# Substitutions in a nanobody designed against an Enterococcus DUF5839 protein

The target is a DUF5839 family protein from Enterococcus, possibly a single domain of it.

Target sequence: NLTNHKIQKNELLNKLYPENAIKAHFGDANHMYSWFIPKRFRGKINAGDQVKVLNRNSTDVVMITDIYVEDEDIIKYMKPVIKLVNKNKGTRGAS

Starting nanobody, numbered sequentially along the chain: DVQLVESGGGLVQPGGSLRLSCAASESIFGINVMAWYRQGPGEQRELVAVINDELRTGYADSVKGRFTISRDNAKNMVYLLMSNLRPEDTAVYYCNRVGWSPWGQGTQVTVSS

Predicted complex (target, then binder):
Amino acid sequence: NLTNHKIQKNELLNKLYPENAIKAHFGDANHMYSWFIPKRFRGKINAGDQVKVLNRNSTDVVMITDIYVEDEDIIKYMKPVIKLVNKNKGTRGAS
Amino acid sequence: DVQLVESGGGLVQPGGSLRLSCAASESIFGINVMAWYRQGPGEQRELVAVINDELRTGYADSVKGRFTISRDNAKNMVYLLMSNLRPEDTAVYYCNRVGWSPWGQGTQVTVSS
């Protein structure tokens, strides 16, 4: 029953990883902005990480300072995190 | 740091109208979702209206059809036009960037016969 499995997975994901938004800044800028965390990235993002986000008509890398729970009625108006920046993805002790 | 200052509140009779303003000390709008919230006596702060950078809007059910949020990026302003006000709309109204922690002092709206 694929539908029941999908519903159960979503409920568990929200229970374990309720944070659905980030606060982040561009480069060295002082101003903080917020983006939502799509379900595919829930539990994979922490403060101090860099992620790629949608920024009007472009994408930019931002530095996360905080993750938090945002009202779902607000989430649907926010732009998403679109890609994790993975400095060491797949690295097996590179030298 | 950017300051947001709310204004335009006051005492109004039921059925009346007010326009609240939210002024920013510098340009902050970019991709930010902006919102109005309110907090009645002894109540939790609640979302009233939201507007994103593409001018898509949303409203709490309790105000839908009576309130209109708008933004003017050139003037660093966000507005809340409130019509057909009811006693239950009595609250301190706050403007904020979504996800931002510092709150302004707000502007008091009192709807009383």

All structures and effects described here are computed predictions, and none has been checked by experiment.

## Step 1. Ile28Asp and Trp100Leu

In the starting nanobody, CDR1 residue Ile28 has no stable target contact, while CDR3 residue Trp100 rests against target Met32. Together, Ile28Asp and Trp100Leu are predicted to improve binding, and the variant becomes the template for further substitutions.

Leu100 packs against target Lys23, Met32, Tyr33 and Ser34, suggesting that it fits this surface better than a rigid indole. Asp28 grazes target His31 and Tyr33, while binder Ile31 loses contact with target Trp35, Asn55 and Lys79.

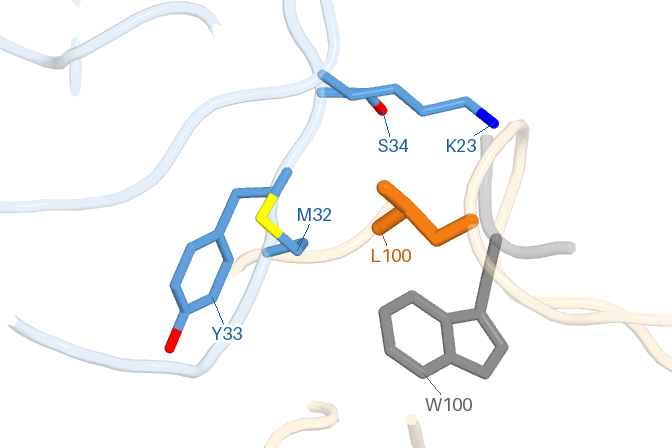
Trp100Leu beside target Lys23, Met32, Tyr33 and Ser34, with the old side chain gray, the new one orange and target residues blue. Only one of the repeated predictions is pictured each time, with dashes for its possible hydrogen bonds; the text counts only contacts that most of the models share.

## Step 2. Val50Gly, Glu54Arg and Leu100Ile

In CDR2, Val50 packs against target Tyr77 and Glu54 lightly contacts target Lys79; Leu100 occupies the patch around target Met32. With all three replaced, predicted binding is greatly reduced, and the template stays.

No reliable complex emerges. Glycine removes a hydrophobic side chain, arginine brings positive charge near a lysine, and isoleucine branches closer to the backbone, so any could contribute.

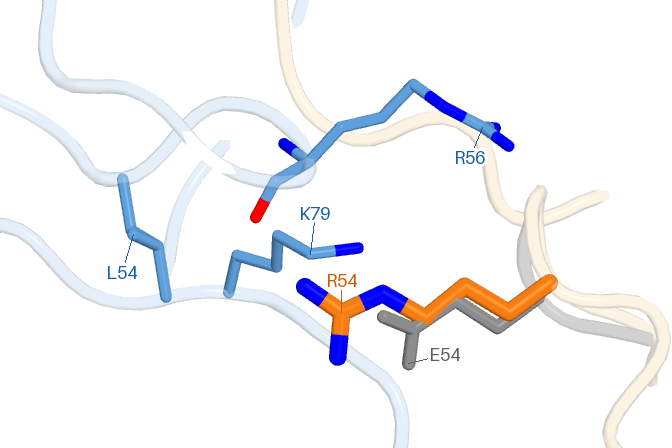
Glu54Arg, overlaid on the template's pose, near target Leu54, Arg56 and Lys79.

## Step 3. Ser27Asn and Asn52Ser

Ser27 in CDR1 has no persistent contact. Asn52 in CDR2 packs against the target's helical Tyr77 and hydrogen-bonds to its backbone. Predicted binding is essentially unchanged, and neither substitution is adopted.

Asn27 also stays free, and the shorter Ser52 only brushes Tyr77, so the lost hydrogen bond appears dispensable.

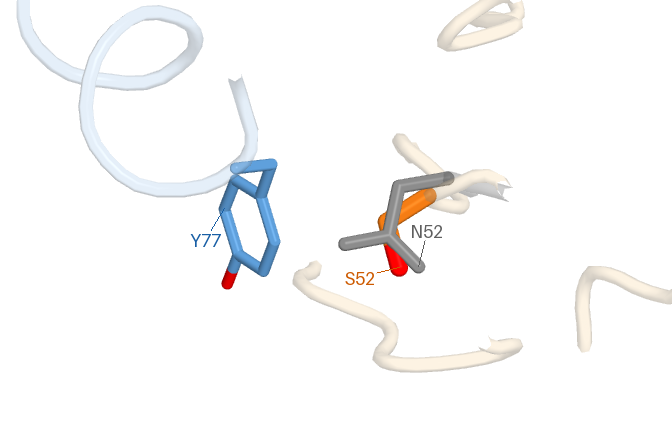
Asn52Ser beside target Tyr77.

## Step 4. Glu26Asp and Asp28Gly

Both CDR1 residues make marginal contacts, Glu26 with target His31 and Asp28 with target His31 and Tyr33. The pair is predicted to be harmless but no real help, leaving the template as it is.

Asp26 packs against His31 and hydrogen-bonds to it, Gly28 skims Tyr33, and framework Tyr37 loses its contact with target Ile74. These changes may be minor or may cancel.

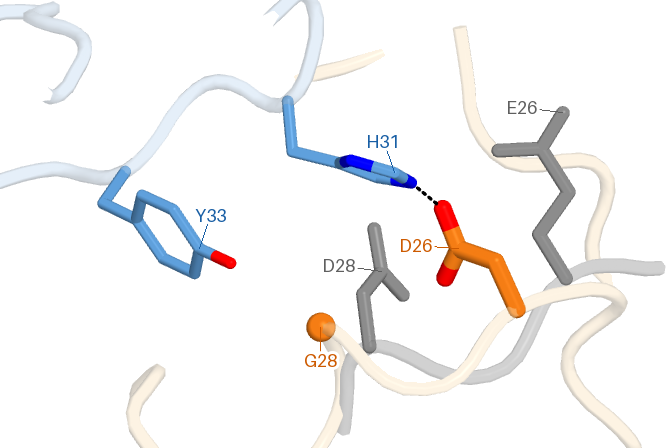
Glu26Asp and Asp28Gly with target His31 and Tyr33.

## Step 5. Gly30Phe and Gly99Thr

Gly30 in CDR1 just reaches target Arg56, and the backbone of Gly99 in CDR3 hydrogen-bonds to target Lys23. Replacing both glycines is predicted to impair binding, and the template is retained.

Phe30 finds no stable partner, and Thr99 only grazes target Lys23 and Tyr68. Binder Val98 also loses its backbone hydrogen bond to target Ser34. A side chain at 99 may disturb how CDR3 lies against the target's strands.

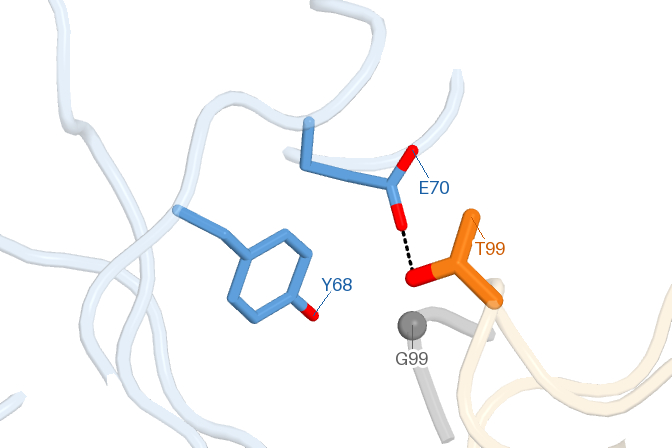
Gly99Thr near target Tyr68 and Glu70.

## Step 6. Gly99Arg and Leu100Phe

These CDR3 neighbors supply the backbone bond to target Lys23 and the packing around target Met32, respectively. The substitutions are predicted to be very harmful and are discarded.

Arg99 keeps the bond and reaches target Tyr68, and Phe100 touches the same residues as leucine. However, binder Val98 again loses its bond to target Ser34, and binder Tyr37 leaves target Ile74. The added bulk may displace the loop.

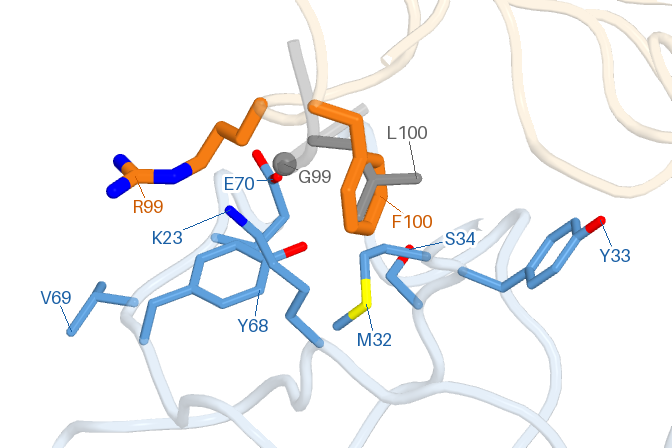
Gly99Arg and Leu100Phe among target Lys23, Met32, Tyr33, Ser34, Tyr68 and Glu70.

## Step 7. Asp53Gly and Arg56His

In CDR2, Asp53 forms a salt bridge with target Lys79, while binder Arg56 packs against target Tyr77 and hydrogen-bonds to the backbone of target Lys76. Predicted binding is reduced, so the template stands.

Gly53 has no lasting contact, and His56 keeps only the Tyr77 packing. Either missing polar interaction could account for the decline.

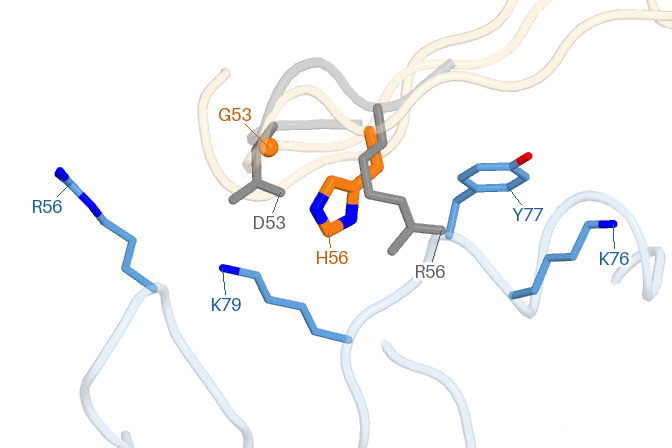
Asp53Gly and Arg56His near target Arg56, Lys76, Tyr77 and Lys79.

## Step 8. Ser27Asn, Asn32His and Thr57Gln

In CDR1, Ser27 lacks a steady partner and Asn32 lightly touches target Met32 and Tyr33. The backbone of Thr57 in CDR2 hydrogen-bonds to target Tyr77. This combination is predicted to be helpful and becomes the template.

His32 packs against target Tyr33, as binder Asp28 now does. Asn27 remains free and Gln57 preserves the backbone bond. An imidazole against the tyrosine ring plausibly explains the gain, although the three effects are not separated.

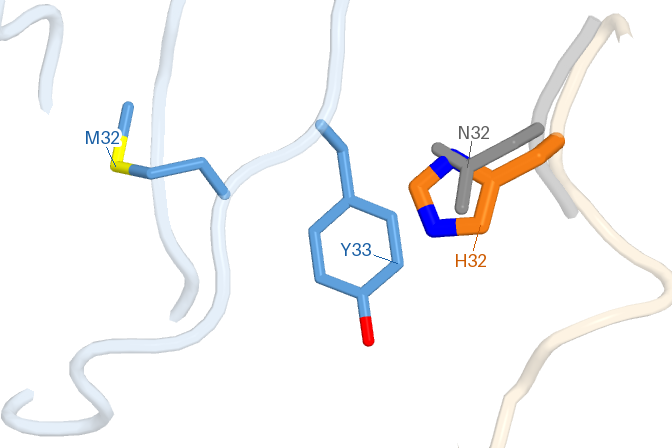
Asn32His beside target Met32 and Tyr33.

## Step 9. Asn52Tyr and Gly58Asn

Both CDR2 residues meet target Tyr77, Asn52 through packing and a hydrogen bond and Gly58 only faintly. The variant is predicted to impair binding severely and is set aside.

Its placement on the target is uncertain. Enlarging two residues beside Tyr77 may leave too little room for that ring.

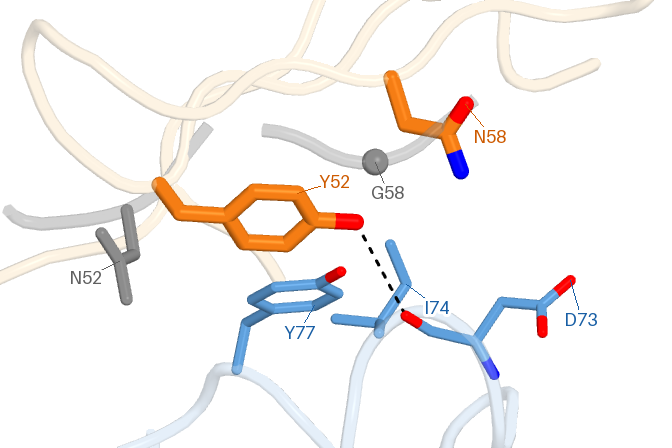
Asn52Tyr and Gly58Asn near target Asp73, Ile74 and Tyr77.

## Step 10. Asn27Ser and Leu100Trp

These substitutions restore two starting residues. Asn27 has no stable contact, whereas Leu100 packs against target Lys23, Met32 and Tyr33. Predicted binding is sharply reduced, and the template is kept.

Ser27 stays free, Trp100 merely brushes Met32, and binder Val98 loses its bond to target Ser34. Since position 27 contacts nothing in either form, tryptophan is the likelier cause, consistent with step 1.

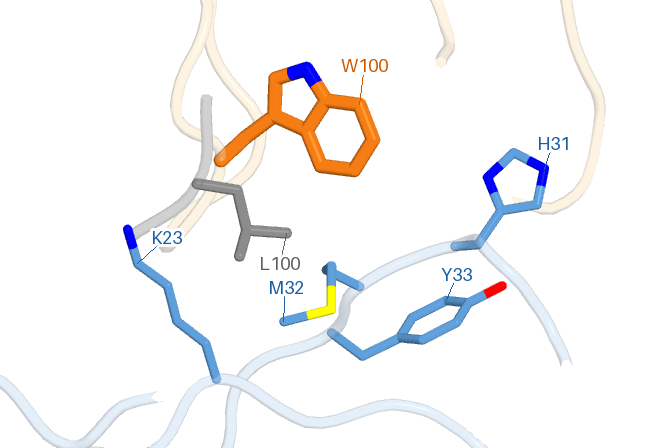
Leu100Trp near target Lys23, His31, Met32 and Tyr33.

## Step 11. Gly30Asp and Glu54Gln

Gly30 lies at the edge of target Arg56, and Glu54 in this template forms a salt bridge with target Lys79. The pair is predicted to be harmful and is not carried forward.

Binder Asp30 and Asp28 both gain salt bridges to target Arg56, but neutral Gln54 has no steady contact. The new ion pairs may not make up for the one lost at Lys79, or aspartate may restrict a loop position that suited glycine.

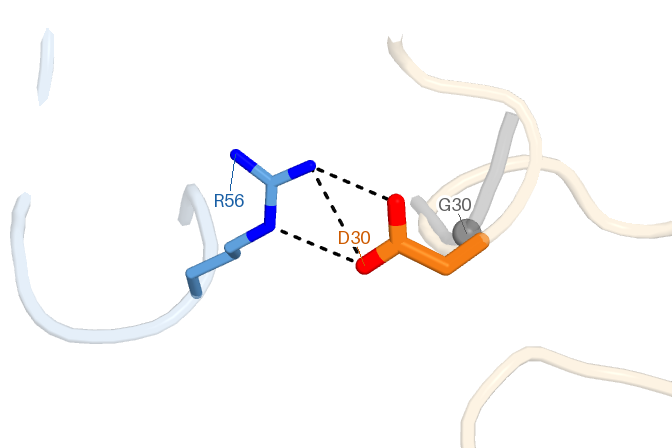
Gly30Asp beside target Arg56.

## Step 12. Gln57Arg and Val98Lys

Gln57 bonds through its backbone to target Tyr77. Val98 in CDR3 packs against target Ile74 and Met78, with its backbone bonded to target Ser34. A large reduction in binding is predicted, and the template remains.

Arg57 preserves its bond, but Lys98 trades all three valine contacts for packing against target Glu70. Binder Val50 gains contact with target Ile74, while binder Tyr37 loses it and binder Asp28 leaves target Tyr33. A charged side chain probably suits the hydrophobic Ile74 and Met78 surface poorly.

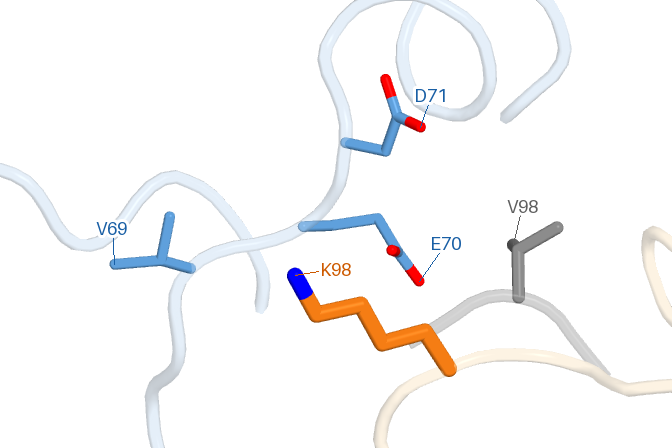
Val98Lys near target Val69, Glu70 and Asp71, with the template overlaid on the new pose.

## Step 13. Glu54Trp and Leu100Trp

Glu54 pairs with target Lys79, and Leu100 sits against target Lys23, Met32 and Tyr33. Introducing two tryptophans is predicted to impair binding greatly, so both are dropped.

The variant has no dependable binding pose. It plausibly combines the liabilities of steps 10 and 11, excess bulk at 100 and lost charge at 54.

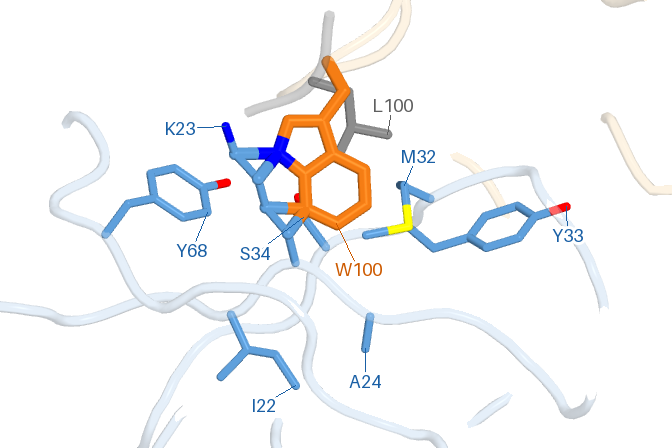
Leu100Trp among target Lys23, Met32, Tyr33, Ser34 and Tyr68.

## Step 14. Val33Trp, Val50Asn and Arg56Trp

Binder Val33 in CDR1, and Val50 and Arg56 in CDR2, all pack against target Tyr77; Val33 also meets target Met78. Predicted binding is much reduced, and the template is unaltered.

No arrangement of the complex is well supported. Two large rings and a polar amide probably disrupt the close fit around Tyr77.

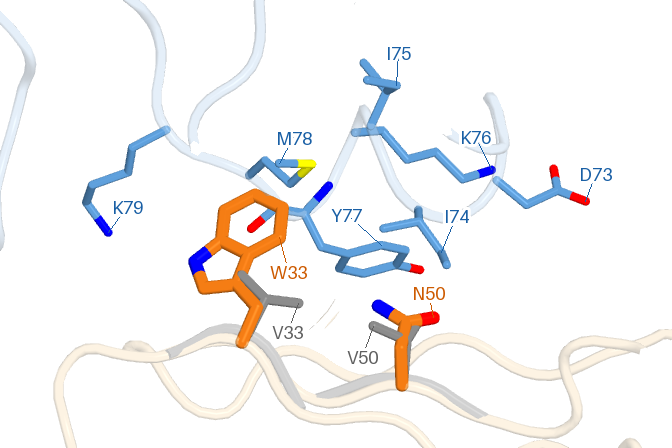
Val33Trp and Val50Asn, overlaid on the template's pose, near target Ile74, Tyr77 and Met78.

## Step 15. His32Arg, Val50Ala and Val98Phe

His32 rests on target Tyr33 and Val50 on target Tyr77. Val98 contacts target Ile74 and Met78 and bonds to target Ser34. These substitutions are predicted to be strongly harmful, and none is kept.

Without a trustworthy pose, the cause is uncertain. Phenylalanine may overfill the valine's space, while alanine and arginine may pack less well against the two tyrosines.

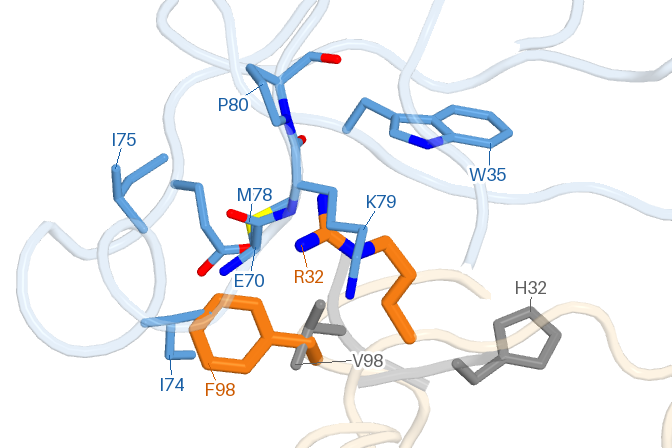
His32Arg and Val98Phe, overlaid on the template's pose, near target Trp35, Glu70, Ile74, Met78 and Lys79.

## Step 16. Gly30Trp and Asn52Ser

Gly30 makes slight contact with target Arg56, and Asn52 packs against target Tyr77 and bonds to its backbone. Predicted binding is improved, making this variant the template.

Trp30 packs against target Arg56, a contact that binder Ile31 gives up. Ser52 keeps the Tyr77 packing without the hydrogen bond. Because Asn52Ser was part of a neutral pair in step 3, Trp30 is the likelier contributor, perhaps through a cation–π interaction. Phe30 made no such contact in step 5, so an aromatic ring alone may not suffice.

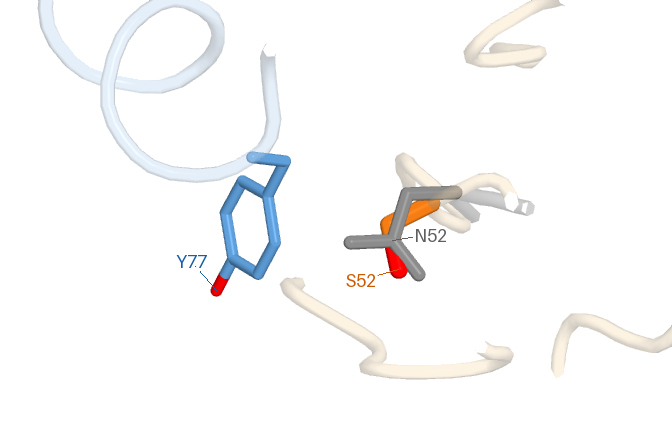
Asn52Ser next to target Tyr77.

## Step 17. Gln57Leu and Leu100Phe

Gln57 holds its backbone bond to target Tyr77, and Leu100 packs against target Lys23, Met32 and Tyr33. The pair is predicted to impair binding substantially and is not adopted.

Leu57 keeps the bond. Phe100 contacts target Met32, Tyr33 and Ser34 but not Lys23, and binder Val98 gains contact with target Glu70. These modest shifts do not explain so large a loss, although it echoes the other aromatic variants at 100.

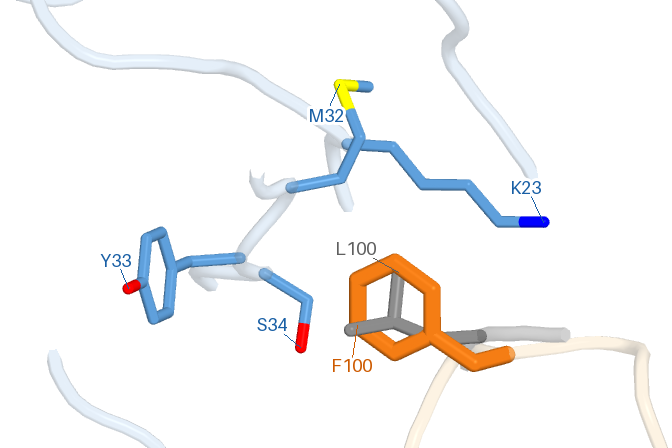
Leu100Phe beside target Lys23, Met32, Tyr33 and Ser34.

## Final design and target preferences

The best design is the template from step 16, carrying Ser27Asn, Ile28Asp, Gly30Trp, Asn32His, Asn52Ser, Thr57Gln and Trp100Leu. Its predicted binding is greatly improved over the start, and its interface is modelled with confidence.

Final sequence: DVQLVESGGGLVQPGGSLRLSCAASENDFWIHVMAWYRQGPGEQRELVAVISDELRQGYADSVKGRFTISRDNAKNMVYLLMSNLRPEDTAVYYCNRVGLSPWGQGTQVTVSS

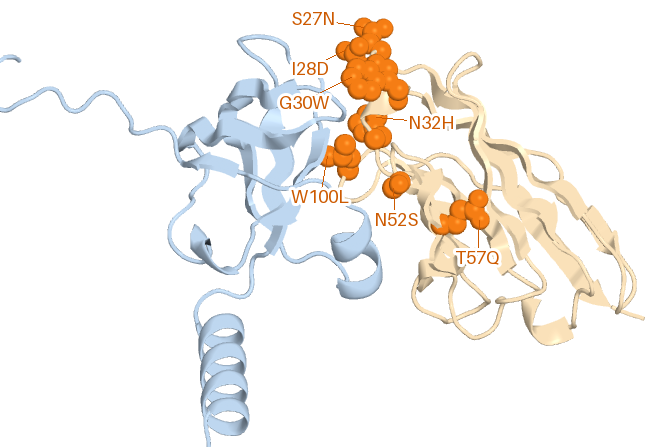
The final complex, with the target pale blue, the binder pale orange and side chains that differ from the start as orange spheres.

Because substitutions always came in groups, preferences at single positions are inferences. Around target Ile74, Tyr77 and Met78, the predictions favor compact hydrophobic side chains: binder Val33, Val50 and Val98, supported by framework Tyr37 and Leu47. Binder position 52 accepts serine or asparagine, Arg56 adds packing and a bond to target Lys76, and position 57 bonds through its backbone.

Against target Lys23, Met32, Tyr33 and Ser34, the predictions favor binder Gly99 and Leu100, with the CDR3 backbone hydrogen bonds intact. They also favor binder His32 and Asp28 against target Tyr33, Trp30 against target Arg56, and acidic residues at 53 and 54 facing target Lys79.

The predictions argue against aromatics at binder position 100, any of the tested replacements for Gly99, bulk or charge at 98, crowding target Tyr77, and removing negative charge near target Lys79.